An arginine on a β-strand of the target, the protein DltD from Aeribacillus, lay in the middle of this site, with an aspartate two residues along and a tyrosine-bearing loop just before it. The binder was a 124-residue nanobody, numbered here sequentially along its chain. Every structure and binding effect below, however plausible, was a prediction and not a measurement.

Target sequence: MDILLEERENQTIYFYCIASNDYRYDLAVIFSNQFFGKAMVMSLQTERFMLMCKEDIDKEEIWADKLGIHCTDTEQCKDFFRTILTNHHLAEQY

Starting nanobody: QVQLQESGGGLVQAGESLRLSCAASGGTSSLYDMGWFRQAPGKEREFVASITVLYGLPYAMDFVKGRFTISRDNSKNTLYLQMNSLKPEDTAVYYCAATERRSTTLADRSYDYWGQGTQVTVSS

That arginine, Arg24, formed a salt bridge with the nanobody's Asp33 in CDR1 and a hydrogen bond with Ser50 in CDR2, while its backbone paired with that of Thr104 in CDR3. Nearby, the nanobody's Arg102 made a salt bridge with the target's Glu47. Each variant was built on, and compared with, the best design so far, which I call the reference.

The first variant combined Pro58→Trp in CDR2 with Thr105→Ser in CDR3. The proline had only grazed the target's Cys17, and the threonine its Asp22 and Tyr23. The pair was predicted to stabilize the complex, and this became the reference. Ser105 settled against Tyr23, while Trp58 stayed peripheral and the nanobody's Tyr59 lost contact with Cys17. A closer fit at Tyr23 may have helped, though neither replacement was tested alone.

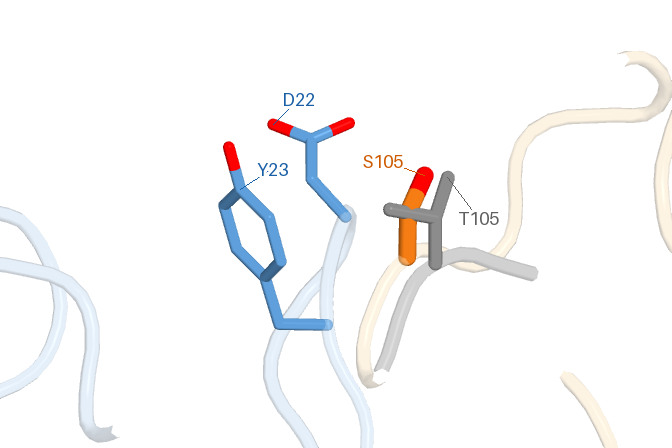
Thr105→Ser beside Asp22 and Tyr23, with the old side chain in gray, the new one in orange and the target's residues in blue. Throughout, dashed lines are the polar contacts of just the one model drawn; the discussion ignores those that don't recur across predictions.

Next came Tyr32→Lys, Thr104→Ser and Leu106→Ile. Tyr32 had hydrogen-bonded to the target's Asp26 and leaned on Gln45, Thr104 had nestled among Tyr23, Tyr25 and Gln45, and Leu106 had lain along Asp22 and Tyr23, backbone-bonded to the former. The variant was expected to be a far weaker binder. It could not be placed reliably on the target, and with several anchors altered at once, no single cause stood out.

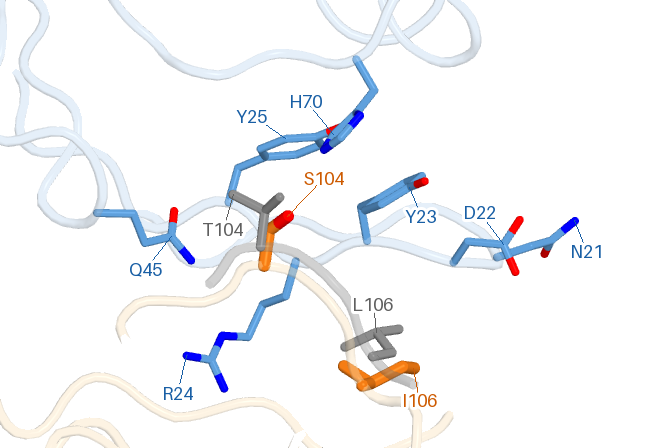
Thr104→Ser and Leu106→Ile near target residues Asn21 to Tyr25, Gln45 and His70.

Tyr55→Asn and Ser105→Ala changed residues that rested on the target's Leu44 and Tyr23, respectively. Together they were predicted to destabilize the complex. Ala105 still met Tyr23, but Asn55 scarcely reached Phe15 and Leu44, suggesting that a short polar side chain covered this hydrophobic patch poorly.

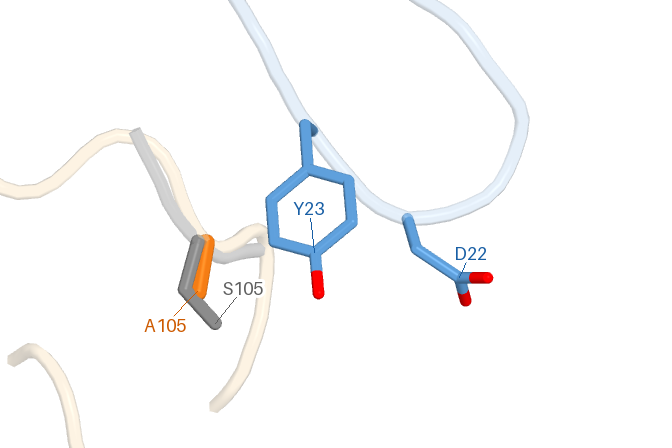
Ser105→Ala beside the target's Asp22 and Tyr23.

Thr104→Lys and Ser105→Thr altered the CDR3 segment lying against the target's Tyr23, Tyr25 and Gln45. A much weaker binder was expected, and no trustworthy arrangement of the complex emerged. Since the starting design had accommodated Thr105, the long, charged lysine was the likelier culprit.

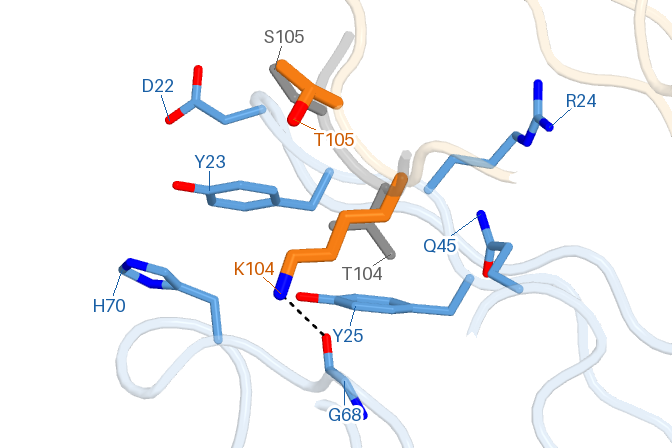
Thr104→Lys and Ser105→Thr near the target's Asp22 to Tyr25, Gln45, Gly68 and His70.

Asp33→Trp, Trp58→Tyr and Thr104→Asn replaced the salt-bridge partner of the target's Arg24, a marginal neighbor of Cys17 and the threonine beside Tyr25. This combination was predicted to destabilize the complex. Trp33 lay against Arg24, Tyr58 remained marginal, and the nanobody's Ser50 and Thr52 gained hydrogen bonds. Asn104 kept the backbone pairing and bonded to the target's Gly68 backbone, but lost Gln45, as did neighboring Ser103, while Ser105 left Tyr23. A looser CDR3 may have outweighed the new bonds.

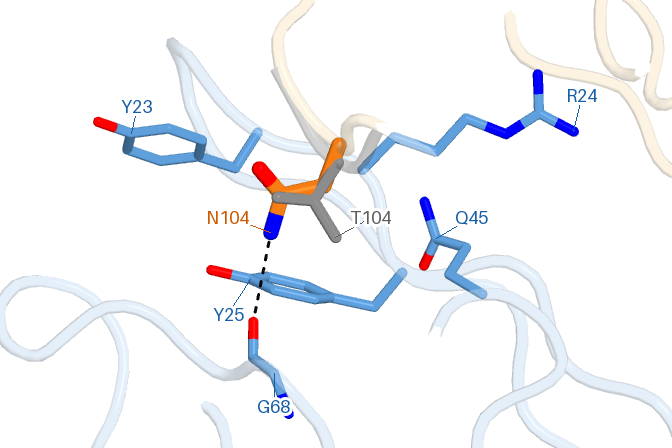
Thr104→Asn among the target's Tyr23, Arg24, Tyr25, Gln45 and Gly68.

Leu106→His, on its own, changed the residue lying along the target's Asp22 and Tyr23. The predicted destabilization was severe, and the nanobody could no longer be positioned with confidence. A rigid, polar ring was presumably a poor substitute for leucine's nonpolar surface against this loop.

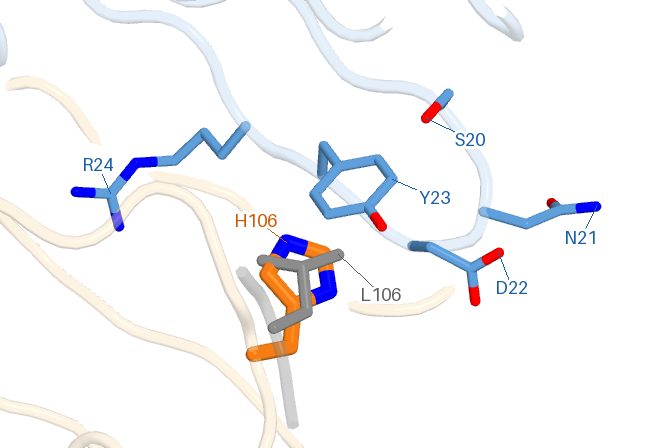
Leu106→His beside target residues Ser20 to Arg24.

Tyr32→Arg, Arg102→His and Leu106→Phe were then combined. Besides the tyrosine at the target's Asp26 and the leucine at its loop, this replaced an arginine that bridged to Glu47, bonded to the Leu44 backbone and lay against Gln45. The result was expected to be a far weaker binder. There was no dependable structure to inspect. Histidine, shorter and mostly neutral, would hardly reproduce the salt bridge, but either other replacement could also have been responsible.

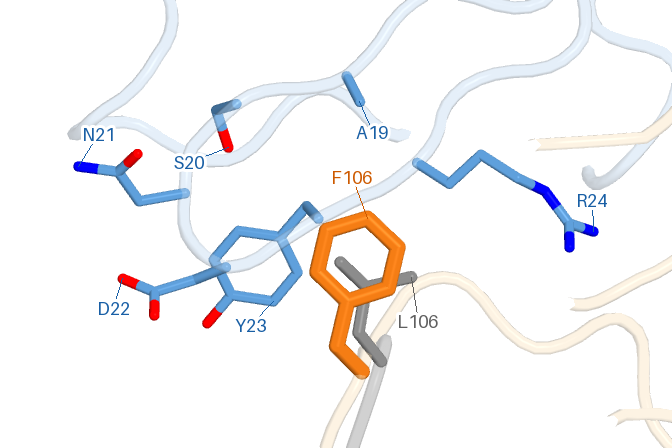
Leu106→Phe beside target residues Ala19 to Arg24.

Tyr55→His exchanged the ring resting on the target's Leu44 for a smaller one. Predicted stability was essentially unchanged, and the reference was retained. His55 contacted both Phe15 and Leu44. Set beside the asparagine variant, this suggested that a ring mattered more here than the tyrosine hydroxyl.

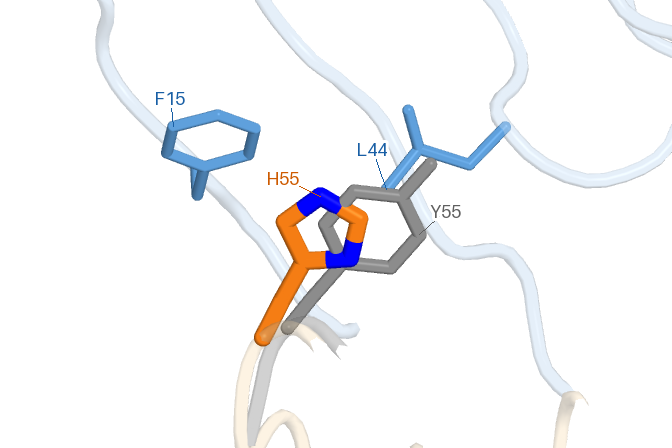
Tyr55→His beside the target's Phe15 and Leu44.

Asp33→Met put a flexible, uncharged side chain in place of the salt bridge to the target's Arg24. This variant was expected to be a stronger binder and became the reference. Met33 lay against the arginine, which gained hydrogen bonds to the backbones of the nanobody's Ser50 and Leu57 while losing contact with Tyr59. Arginine offers a greasy stem as well as a charged tip, and methionine probably covered the stem while freeing the tip for other partners. Removing a negative charge near the target's Asp26 may also have helped.

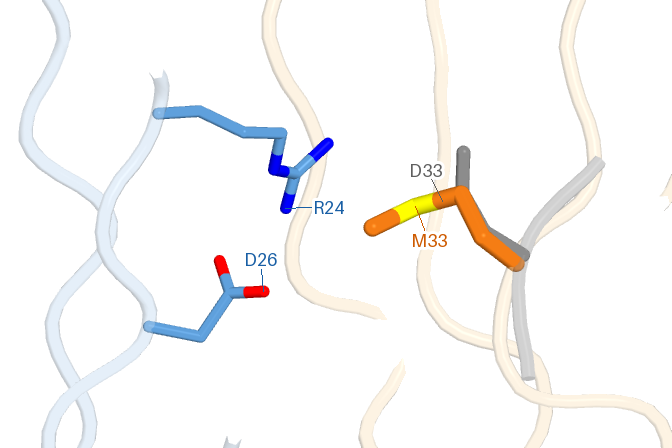
Asp33→Met beside the target's Arg24 and Asp26.

Thr52→Asn changed a CDR2 residue in only glancing contact with the target's Arg24 and Asp26. It was predicted to destabilize the complex. Asn52 did hydrogen-bond to Asp26, but the nanobody's Tyr32 gave up its own bond there for one to the Leu44 backbone, and Ser103 lost its bond to Gln45. The new interaction seemed to displace existing ones.

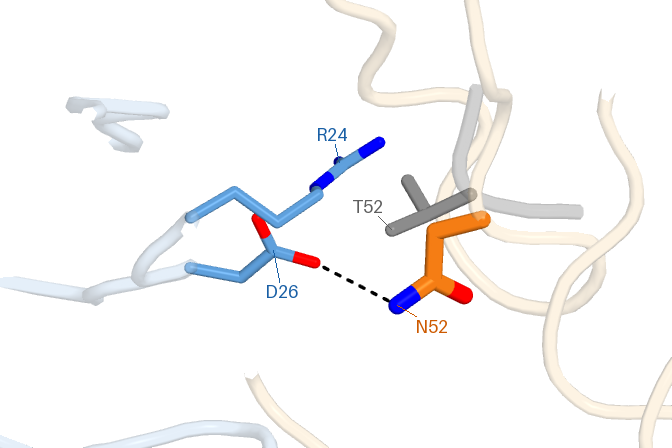
Thr52→Asn beside the target's Arg24 and Asp26.

Ser50→Asp and Ile51→Asn were made together. The serine had held the target's Arg24 through both side chain and backbone, whereas the isoleucine had only brushed it. The variant was expected to be a much weaker binder. Asp50 formed a salt bridge with Arg24, but the backbone bonds from positions 50 and 57 disappeared, and Asn51 added little. The charge pair may have been a poor trade, or losing the normally inward-facing isoleucine may have unsettled CDR2.

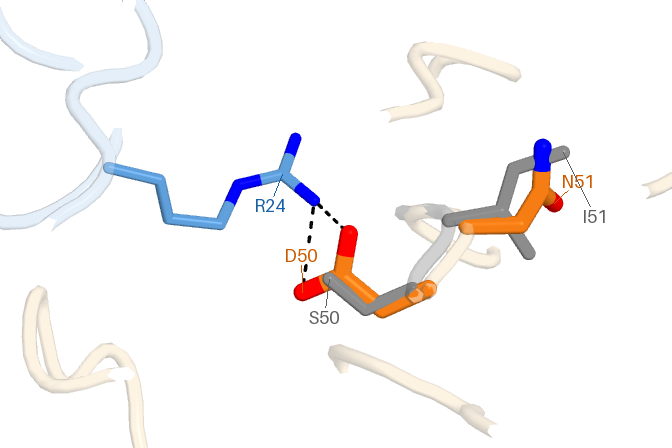
Ser50→Asp and Ile51→Asn beside the target's Arg24.

Ser103→Val and Leu106→Ile followed. The serine's backbone had bonded to the target's Gln45, and the leucine in this reference spanned Asp22, Tyr23 and Arg24. The pair was predicted to destabilize the complex greatly. All those contacts survived, so they did not explain the result. Both new residues branch at the β-carbon, which might have strained CDR3.

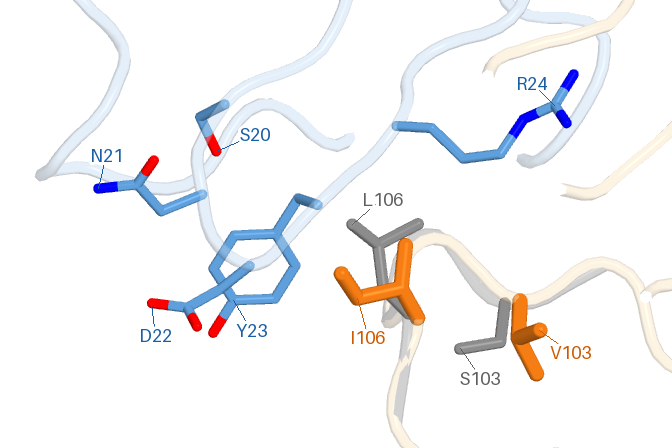
Leu106→Ile and Ser103→Val with target residues Ser20 to Arg24.

Met33→Glu and Leu106→Arg placed charges at two nonpolar positions, one against the target's Arg24 and the other along Asp22 to Arg24. The expectation was a far weaker binder, and the modelling gave no credible placement. Although each charge had an opposite one nearby, that apparently did not repay the loss of nonpolar contact at one or both positions.

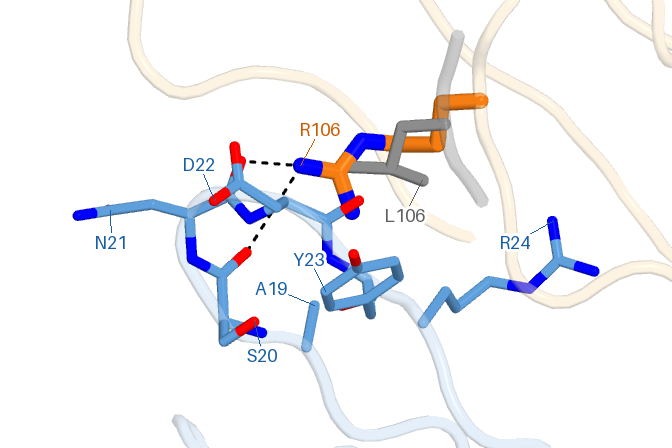
Leu106→Arg beside target residues Ala19 to Arg24.

Thr104→Ile, alone, altered the residue enclosed by the target's Tyr23, Tyr25 and Gln45. A large destabilization was predicted. Isoleucine kept the same neighbors and the backbone pairing with Arg24, so the contacts offered no explanation. Since the serine, lysine and asparagine variants had also fared worse, albeit with other replacements present, the position may have needed both threonine's compact branched shape and its hydroxyl.

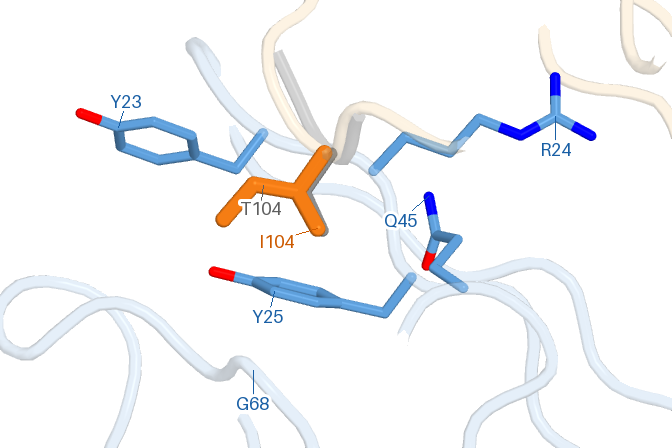
Thr104→Ile among the target's Tyr23, Arg24, Tyr25, Gln45 and Gly68.

Leu57→Ile and Tyr59→His changed CDR2 residues resting on the target's Phe15 and Ala19, the leucine also bonding to Arg24 through its backbone. The variant was expected to bind about as well as the reference, which stayed in place. Ile57 kept both interactions and reached Cys17, and His59 still covered Ala19. This edge of the site appeared tolerant of similar shapes.

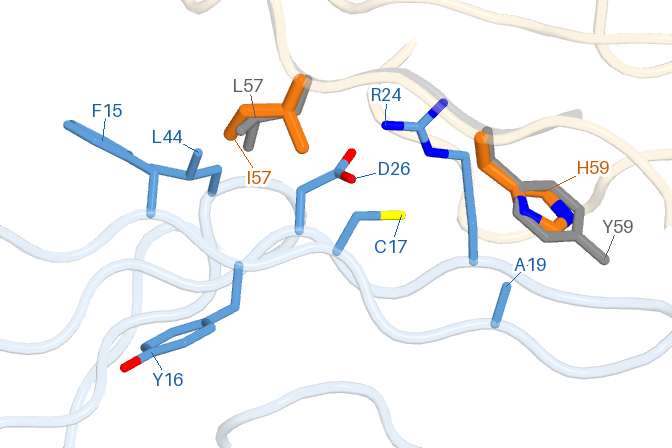
Leu57→Ile and Tyr59→His near the target's Phe15, Cys17, Ala19, Arg24, Asp26 and Leu44.

Tyr32→Phe, Trp58→Pro and Ser105→Gln removed the hydroxyl bonded to the target's Asp26, restored the original proline at the fringe of Cys17 and Arg24, and lengthened the residue touching Tyr23. They were predicted to stabilize the complex, and the variant became the reference. Phe32 kept Gln45 and added Leu44, Gln105 stayed on Tyr23, and Pro58 remained peripheral, though the nanobody's Ser103 lost its bond to Gln45. Better nonpolar contact at Leu44 was a plausible reason, but credit could not be assigned to one replacement.

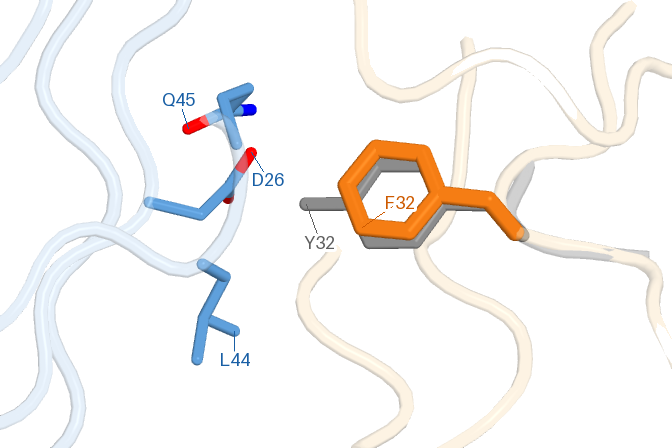
Tyr32→Phe beside the target's Asp26, Leu44 and Gln45.

That variant was the best overall, differing from the start by Tyr32→Phe, Asp33→Met and Thr105→Gln. It was expected to be a far stronger binder than the starting nanobody, although its modelled interface was only moderately certain.

Final nanobody: QVQLQESGGGLVQAGESLRLSCAASGGTSSLFMMGWFRQAPGKEREFVASITVLYGLPYAMDFVKGRFTISRDNSKNTLYLQMNSLKPEDTAVYYCAATERRSTQLADRSYDYWGQGTQVTVSS

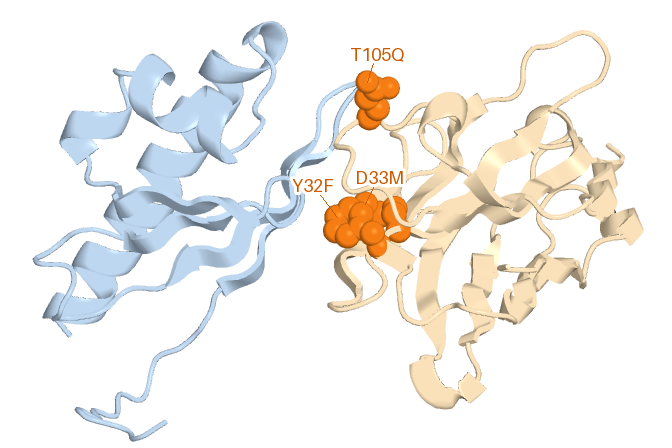
The whole final complex, with the target in pale blue, the nanobody in pale orange and the side chains that differ from the start as orange spheres.

The predictions favored a binder that cradled the target's Arg24 with neutral groups: methionine at 33 along its side chain, hydrogen bonds from Ser50 and the backbone of 57, and backbone pairing from Thr104. In CDR3 they favored threonine at 104 among the target's Tyr23, Tyr25 and Gln45, and leucine at 106 along Asp22 to Arg24. Arg102 supplied the salt bridge to the target's Glu47, though it was never varied alone.

Around the target's Phe15, Leu44 and Gln45, the predictions favored rings: phenylalanine at 32, and tyrosine or histidine at 55. Positions 57 and 59 accepted conservative replacements, 105 accommodated serine or glutamine against the target's Tyr23, and 58 made little contact. The things to avoid were any departure from Thr104 or Leu106, asparagine at 52, and, judging from combined replacements, positive charge at 32 or acids at 33 and 50 beside Arg24. An added salt bridge or hydrogen bond was no assurance of better predicted binding when it came at the expense of existing contacts.